Editing a nanobody against the acidic helix of a SpoIIAA-like protein, one mutant at a time

The target here is a SpoIIAA-like protein from Flavobacteriaceae, and the binder is a nanobody. The chemical problem is a mixed surface. One target helix carries acidic side chains (E46, D47, D53) close to greasy ones (I51, M54). Beside it lie a strand with an aromatic residue, Y16, and a loop with the small A57 and the polar N58. A binder has to answer charge, grease and exposed backbone within a small area.

Structures and outcomes alike are computed, not measured: each edit was judged by how a structure prediction model scored the interface with it and without it. Whether any of these designs really binds is unknown.

Target sequence: MNIIDSPVNSKIIATYTISIGKIYIFDCYVVAEYNEGLHLSFDDYEDVINIIDMHFANRKFGYIANRVNSYSFLLTDAHKYHKALPNLHVYAVVYYSTLARQNVDLENRFFQFNRESFSELSSAIEWVKMAMSKIKETQC

Starting nanobody: EVQLQASGGGLVQAGGSLRLSCAASRSFSKFKLMGWYRQAPGKQRELVASITYKGGEIYPDSVKGRFAISRDNAENTVYLQMNSLKPEDTAVYYCNTNDSGNRRFWGQGTQVTVSS

Numbering runs sequentially along each chain, so the nanobody numbers are not those of a standard antibody scheme. In the starting model, binder K32 (CDR1) paired with target D53, binder L33, Y37 and L47 covered target M54, and binder D61 and K64 (framework) held the target strand around T15 to T17. Each mutant below was built on the best design so far.

1. S50R changed a small CDR2 residue in the middle of the interface. Predicted effect on affinity, S50R: strongly detrimental. S50 had packed against target M54, whereas the model could not settle R50 in any position it was sure of. A likely reason is that a long, charged side chain suits a spot beside a greasy methionine poorly when a small one had fitted there. The edit was dropped.

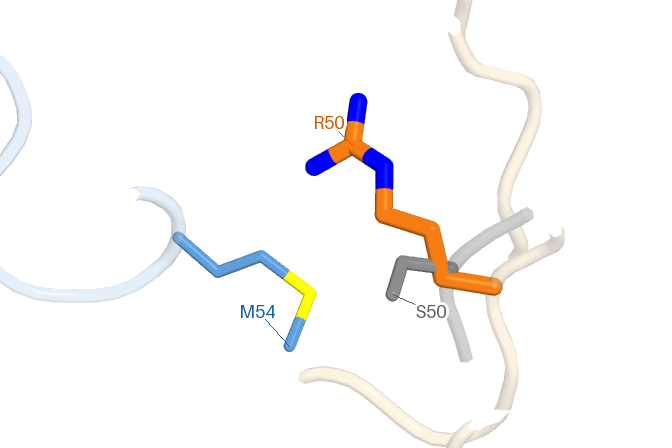
S50R in close-up, with the old side chain in gray, the new one in orange and target residue M54 in blue. Only one of the repeated predictions is pictured each time, with dashes for its possible hydrogen bonds; the text counts only contacts that most of the models share.

2. S50R and R104K were made together, the second in CDR3. The S50R, R104K variant of the binder was predicted to lose a great deal of affinity. This time R50 did lie against target M54, and binder I58 also reached M54. But R104 had hydrogen-bonded to the backbone of M54 and packed on A57, and K104 held nothing steadily. In CDR1, K32 lost its salt bridge with D53 and L33 came away from N50 and M54. S50R alone had also fallen far, so the share due to R104K can't be read from this mutant. Neither edit was kept.

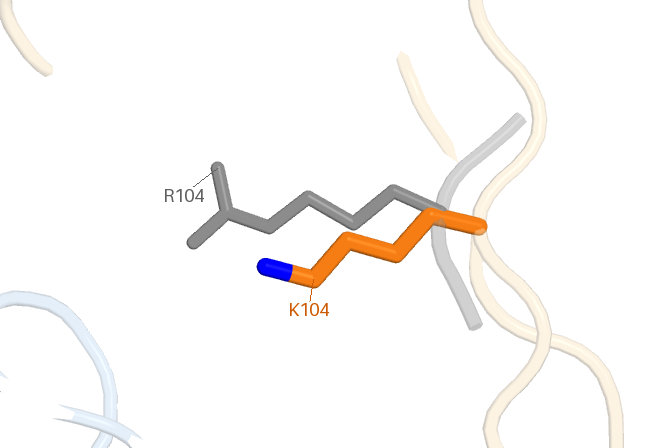
R104K in close-up, with the old binder laid onto the new pose and no target residue close enough to be drawn.

3. I58L swapped one greasy CDR2 side chain for another. The predicted outcome of I58L for engagement of the target was a clear loss. I58 had packed on target Y16, N50 and I51. L58 kept N50 and I51 but traded Y16 for D47, while binder R104 gained packing on M54. The two side chains are equally greasy but differently shaped, so the lost contact with the aromatic Y16 is a plausible cause. I58 stayed.

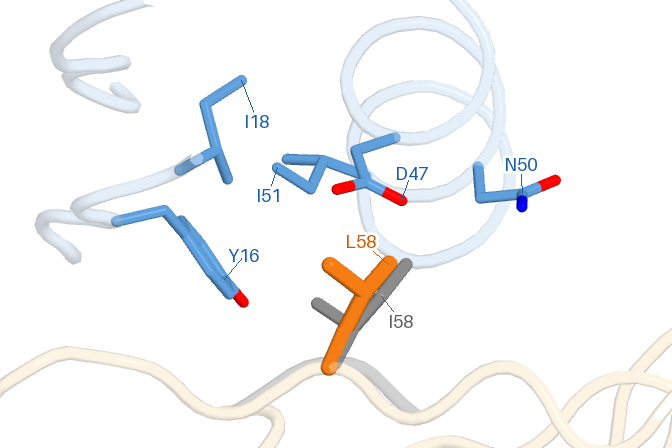
I58L in close-up, with target residues Y16, I18, D47, N50 and I51.

4. K32R exchanged one positive residue for another in CDR1. Effect on affinity, K32R: none expected. K32 had made a salt bridge with target D53, and R32 made the same one. Since either side chain can offer D53 a positive charge, the flat result makes sense. The best design so far kept its lysine.

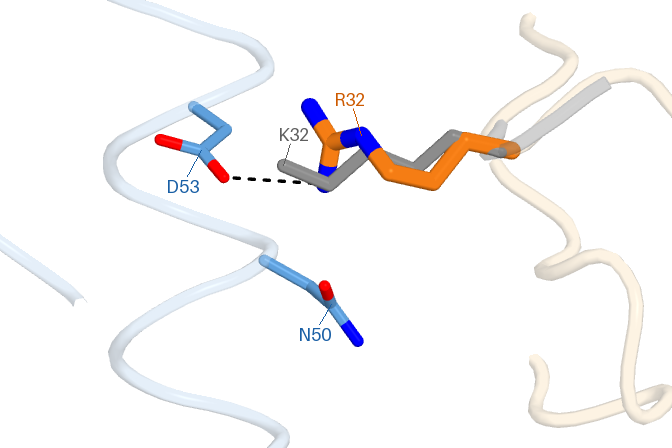
K32R in close-up, with target residues N50 and D53.

5. G56K put a long, positive side chain on a bare CDR2 position. The G56K variant of the binder was predicted to gain affinity, by a clear margin. G56 had touched nothing steadily, while K56 formed a salt bridge with target D47. The new pairing of opposite charges is the probable source of the gain, and this was a single edit, so the credit belongs to it. G56K was carried forward.

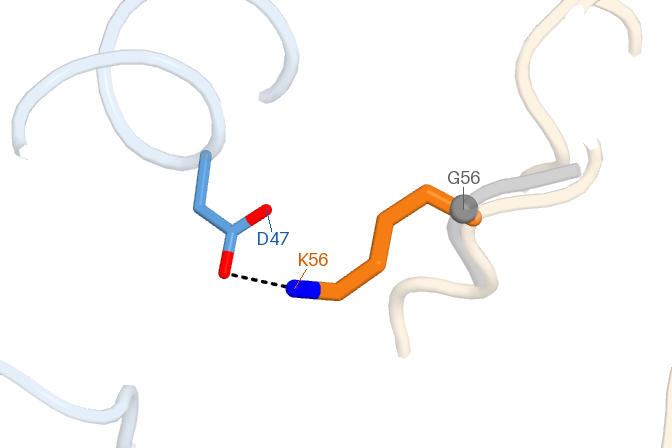
G56K in close-up, with target residue D47.

6. N102Y and R103W placed two aromatic residues side by side in CDR3. The predicted outcome of N102Y, R103W for engagement of the target was a clear loss. N102 had hydrogen-bonded to target D53, packed on D53 and A57, and used its own backbone to bond N58; Y102 held none of this. R103 had only grazed N58, and W103 now packed on F56 and A57. Nearby, G101 lost its backbone bond to N58, and R104 lost both its bond to the M54 backbone and its packing on A57. The tryptophan's new packing apparently did not repay those polar losses, though the pair can't be split. Both edits were dropped.

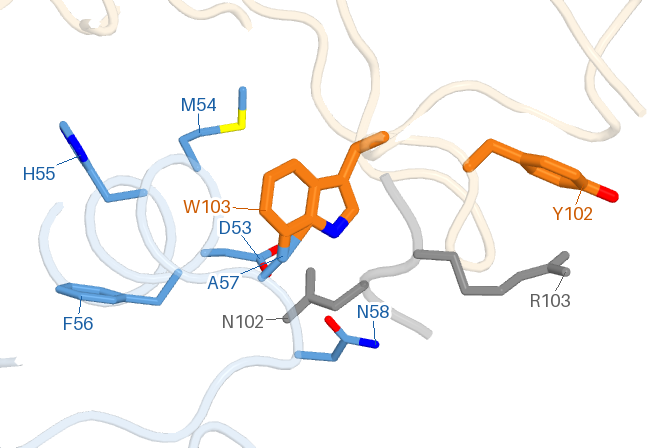
N102Y and R103W in close-up, with the old binder laid onto the new pose and target residues D53, M54, H55, F56, A57 and N58.

7. R104Y put an aromatic residue at the CDR3 position that reached the M54 backbone. Predicted effect on affinity, R104Y: strongly detrimental. Y104 still packed on target A57, and it hydrogen-bonded to D53, both side chain and backbone. But the bond to the M54 backbone was gone, and so were N98's bond to the D53 backbone, G101's to N58 and N102's to D53. My inference is that the bulky ring took over D53 at its neighbours' expense. R104 stayed.

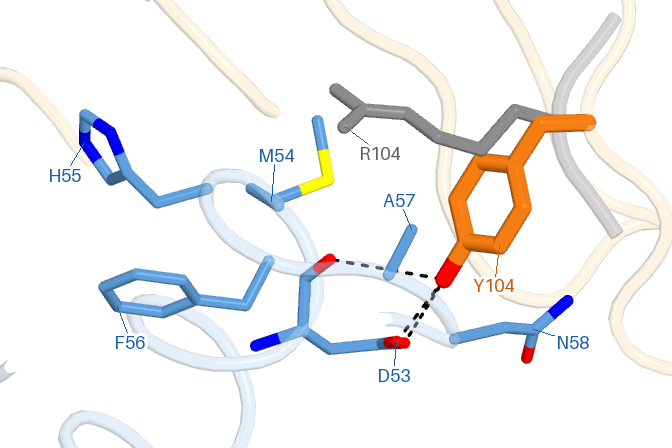
R104Y in close-up, with target residues D53, M54, H55, F56, A57 and N58.

8. N102D changed a neutral CDR3 side chain into a negative one of nearly the same size. The N102D variant of the binder was predicted to lose a great deal of affinity. N102 had bonded to target D53, and D102 made no steady contact at all. L33 also lost N50, L47 lost H55, and N98 lost the D53 backbone. Repulsion between two negative charges is the obvious suspect. The edit was dropped.

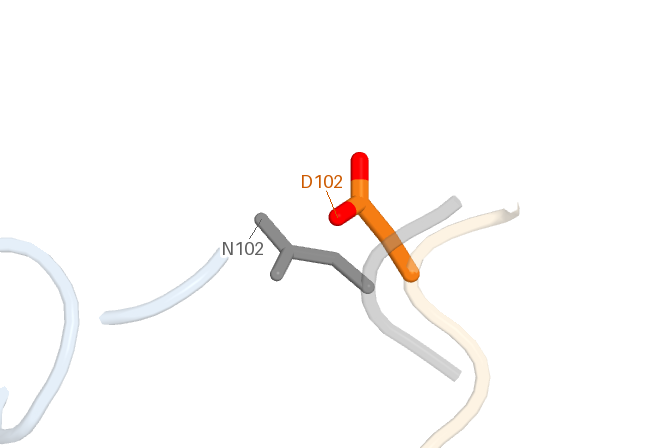
N102D in close-up, with the old binder laid onto the new pose and no target residue close enough to be drawn.

9. R104I put a greasy, branched residue at 104. The predicted outcome of R104I for engagement of the target was a large loss. I104 kept the packing on target A57 but not the hydrogen bond to the M54 backbone, which its hydrocarbon side chain cannot make. Binder N102 gained a bond to the A57 backbone but lost its packing on D53, and L47 lost H55. The missing bond probably mattered most. R104 stayed.

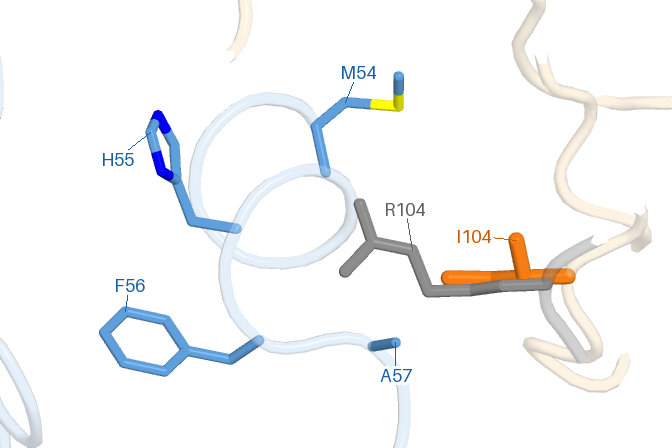
R104I in close-up, with target residues M54, H55, F56 and A57.

10. N96L and N102G were made together in CDR3. Effect on affinity, N96L, N102G: none expected. N96 had only grazed target M54, and L96 touched nothing steadily. G102 kept no more than a light brush with A57 and N58 in place of N102's bonds to D53 and N58. Y37 also lost its packing on M54, and L47 lost Y16. The contacts don't explain why so much loss left the prediction level, and one edit may have masked the other. Neither was kept.

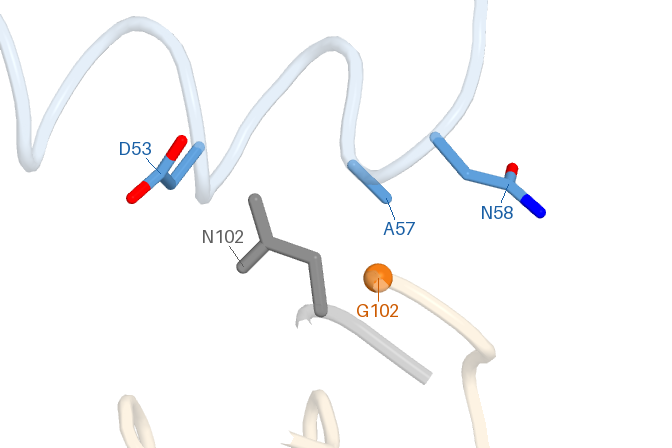
N102G in close-up, with target residues D53, A57 and N58.

11. K54A trimmed a lysine in CDR2 down to a methyl group. The K54A variant of the binder was predicted to keep its affinity. K54 had only grazed target E46, and A54 made no steady contact. With so little contact to lose, a flat result is unsurprising. K54 stayed in the best design so far.

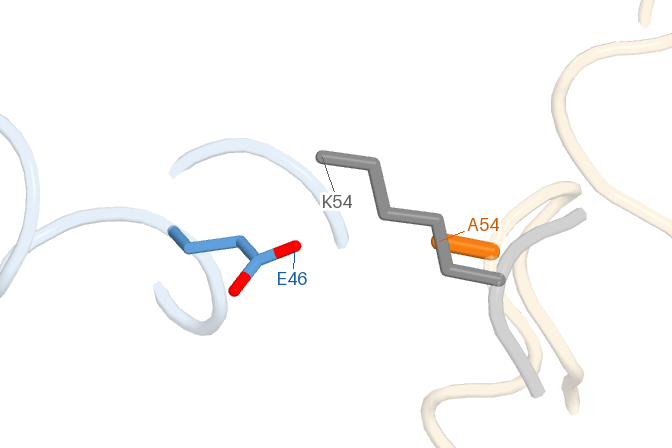
K54A in close-up, with target residue E46.

12. R104V put a smaller greasy residue at 104. The predicted outcome of R104V for engagement of the target was a clear loss. V104 only brushed target A57, and the hydrogen bond to the M54 backbone disappeared. As with isoleucine, the side chain has no polar group to make that bond. R104 stayed.

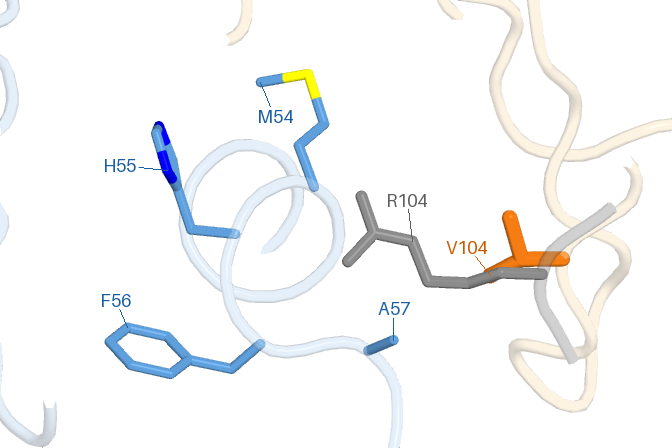
R104V in close-up, with target residues M54, H55, F56 and A57.

13. R104H put a shorter polar ring at 104. Predicted effect on affinity, R104H: clearly detrimental. H104 merely grazed target D53 and A57 and did not bond to the M54 backbone. I58 gained packing on M54, and N102 gained a bond to the A57 backbone. Against that, Y37 lost its packing on M54, L47 lost H55, and N98 lost the D53 backbone. Histidine can hydrogen-bond, so its shorter reach may be the trouble. The edit was dropped.

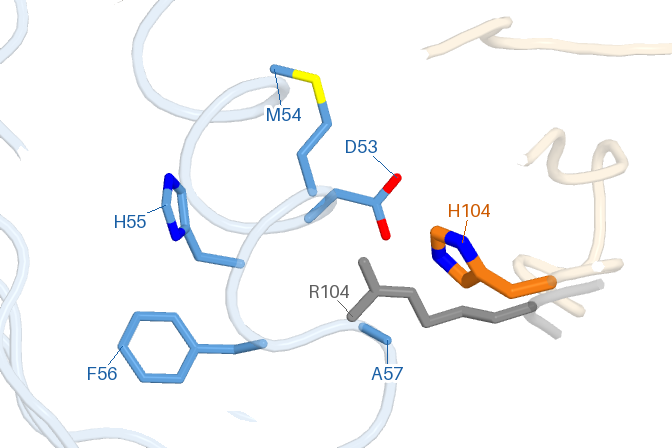
R104H in close-up, with target residues D53, M54, H55, F56 and A57.

14. T52N and I58V were made together in CDR2. The T52N, I58V variant of the binder was predicted to gain affinity, again by a clear margin. T52 had only grazed target N50; N52 packed on it and hydrogen-bonded to E46. V58 kept Y16 and I51 and exchanged N50 for D47. Around them, K54 formed a salt bridge with E46, and K56 packed on E46. The fuller polar and charged engagement of E46 probably helped, but nothing here separates the two edits. Both were carried forward.

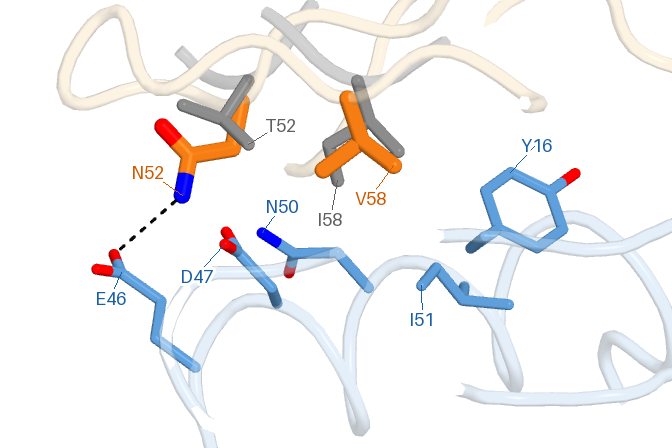
T52N and I58V in close-up, with target residues Y16, E46, D47, N50 and I51.

15. N102V put a greasy residue at 102. The predicted outcome of N102V for engagement of the target was a clear loss. V102 held nothing steadily, so the bonds to target D53 and N58 went. N98 gained packing on A57, but G101 lost its bond to N58, R104 lost A57, and K56 lost its packing on E46. Valine's side chain can't hydrogen-bond to an aspartate, which fits the drop. N102 stayed.

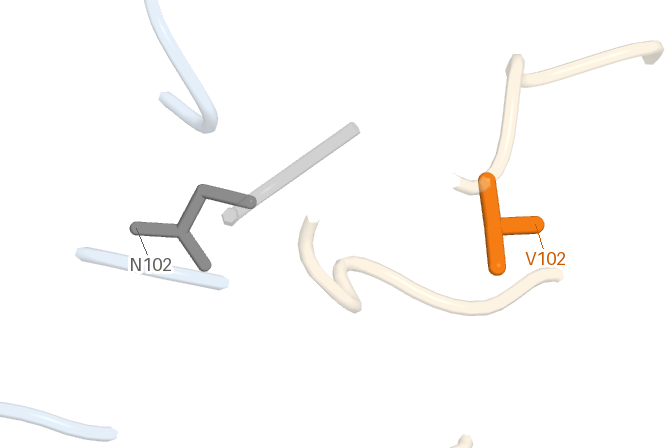
N102V in close-up, with the old binder laid onto the new pose and no target residue close enough to be drawn.

16. N102T put a smaller polar residue at 102. Predicted effect on affinity, N102T: clearly detrimental. T102 made no steady contact either. N98 picked up a hydrogen bond to target D53, but K32 lost its salt bridge there, K54 lost its salt bridge with E46, and K56 lost its packing on E46. Threonine is polar but shorter than asparagine, so it may not have reached. The edit was dropped.

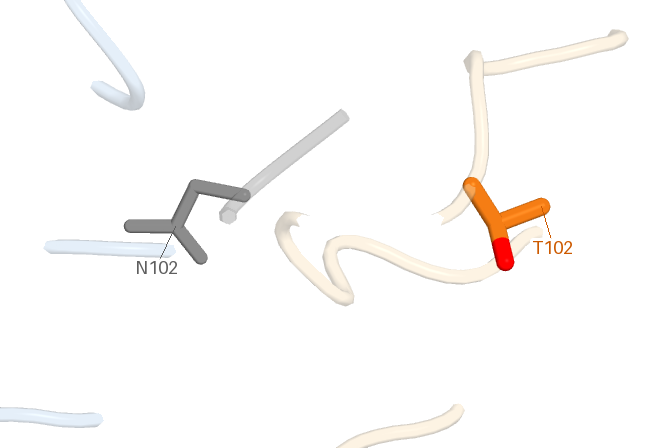
N102T in close-up, with the old binder laid onto the new pose and no target residue close enough to be drawn.

17. R104Q replaced a positive side chain at 104 with a neutral polar one. The R104Q variant of the binder was predicted to gain affinity, by a clear margin. Q104 kept the hydrogen bond to the target's M54 backbone and the packing on A57, just as R104 had. The contacts therefore don't explain the gain; they show only that the positive charge wasn't needed to keep them. R104Q was carried forward.

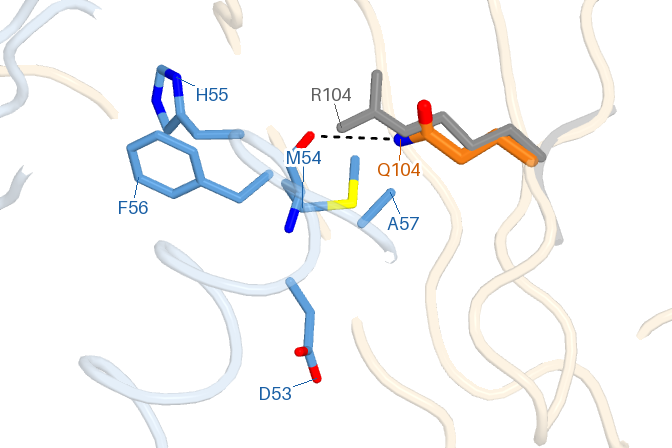
R104Q in close-up, with target residues D53, M54, H55, F56, A57 and N58.

18. N52R and V58H were made together in CDR2. The predicted outcome of N52R, V58H for engagement of the target was a clear loss. R52 gave up the bond to target E46 for a salt bridge with D53, while still packing on N50. H58 bonded to D47 and packed on N50, I51 and M54, but left Y16. N102 gained a bond to N58, L33 lost N50, and Y37 lost its bond to the M54 backbone and its packing on M54. The new polar contacts evidently didn't compensate in the model, and the edits can't be told apart. Neither was kept.

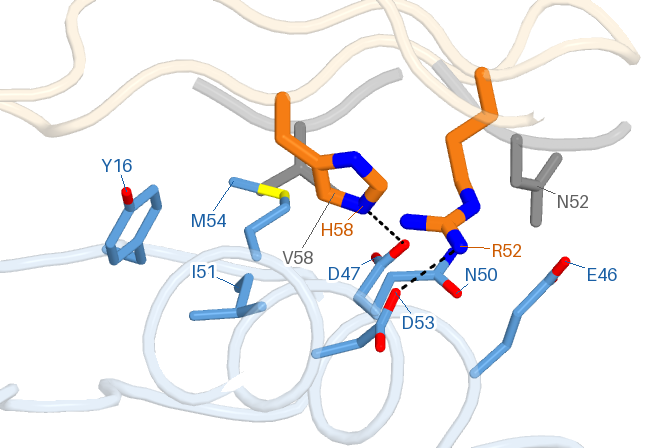
N52R and V58H in close-up, with target residues Y16, E46, D47, N50, I51, D53 and M54.

The best design overall was the mutant from paragraph 17, which carried G56K, T52N, I58V and R104Q. It was predicted to bind far better than the starting nanobody.

Final design: EVQLQASGGGLVQAGGSLRLSCAASRSFSKFKLMGWYRQAPGKQRELVASINYKGKEVYPDSVKGRFAISRDNAENTVYLQMNSLKPEDTAVYYCNTNDSGNRQFWGQGTQVTVSS

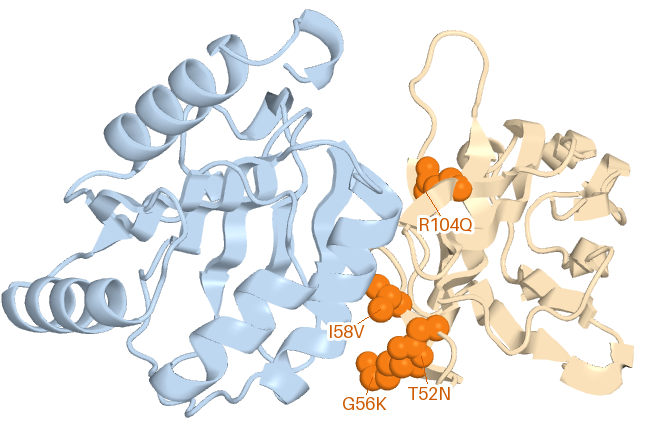
The whole final complex, with the target in pale blue, the binder in pale orange and the side chains that differ from the start as orange spheres.

So what does this target want from a binder? The predictions favor positive charge facing the acidic helix. Lysine at 56, opposite D47, has the cleanest support. Position 32 wants a positive side chain for D53, and lysine and arginine looked equivalent. Lysine at 54 ended up paired with E46, but its removal was tested only before that salt bridge appeared, so its present worth is open.

Position 58 favors a branched, greasy side chain that stays on Y16 and I51. Leucine did worse, histidine did worse alongside N52R, and valine came in with T52N. Asparagine at 52 shares that doubt, though it does bond to E46. Position 50 should stay small, since arginine there went with large predicted losses both times.

In CDR3, asparagine suits 102, where it bonds to D53. Aspartate, valine and threonine all did worse, as did tyrosine alongside R103W; glycine, paired with N96L, was the unexplained exception. Position 104 favors a side chain that can bond to the M54 backbone while lying on A57. Glutamine did best and arginine next, while tyrosine, histidine, valine and isoleucine all lost that bond and ranked lower. Lysine there was never tested alone.

The framework contacts, Y37 and L47 on M54, P60 on Y16, and D61 and K64 along the strand, were never edited, so keeping them is the cautious choice. Above all, the predictions advise against a negative charge near D53, bulk at 50, and greasy replacements at 102 or 104.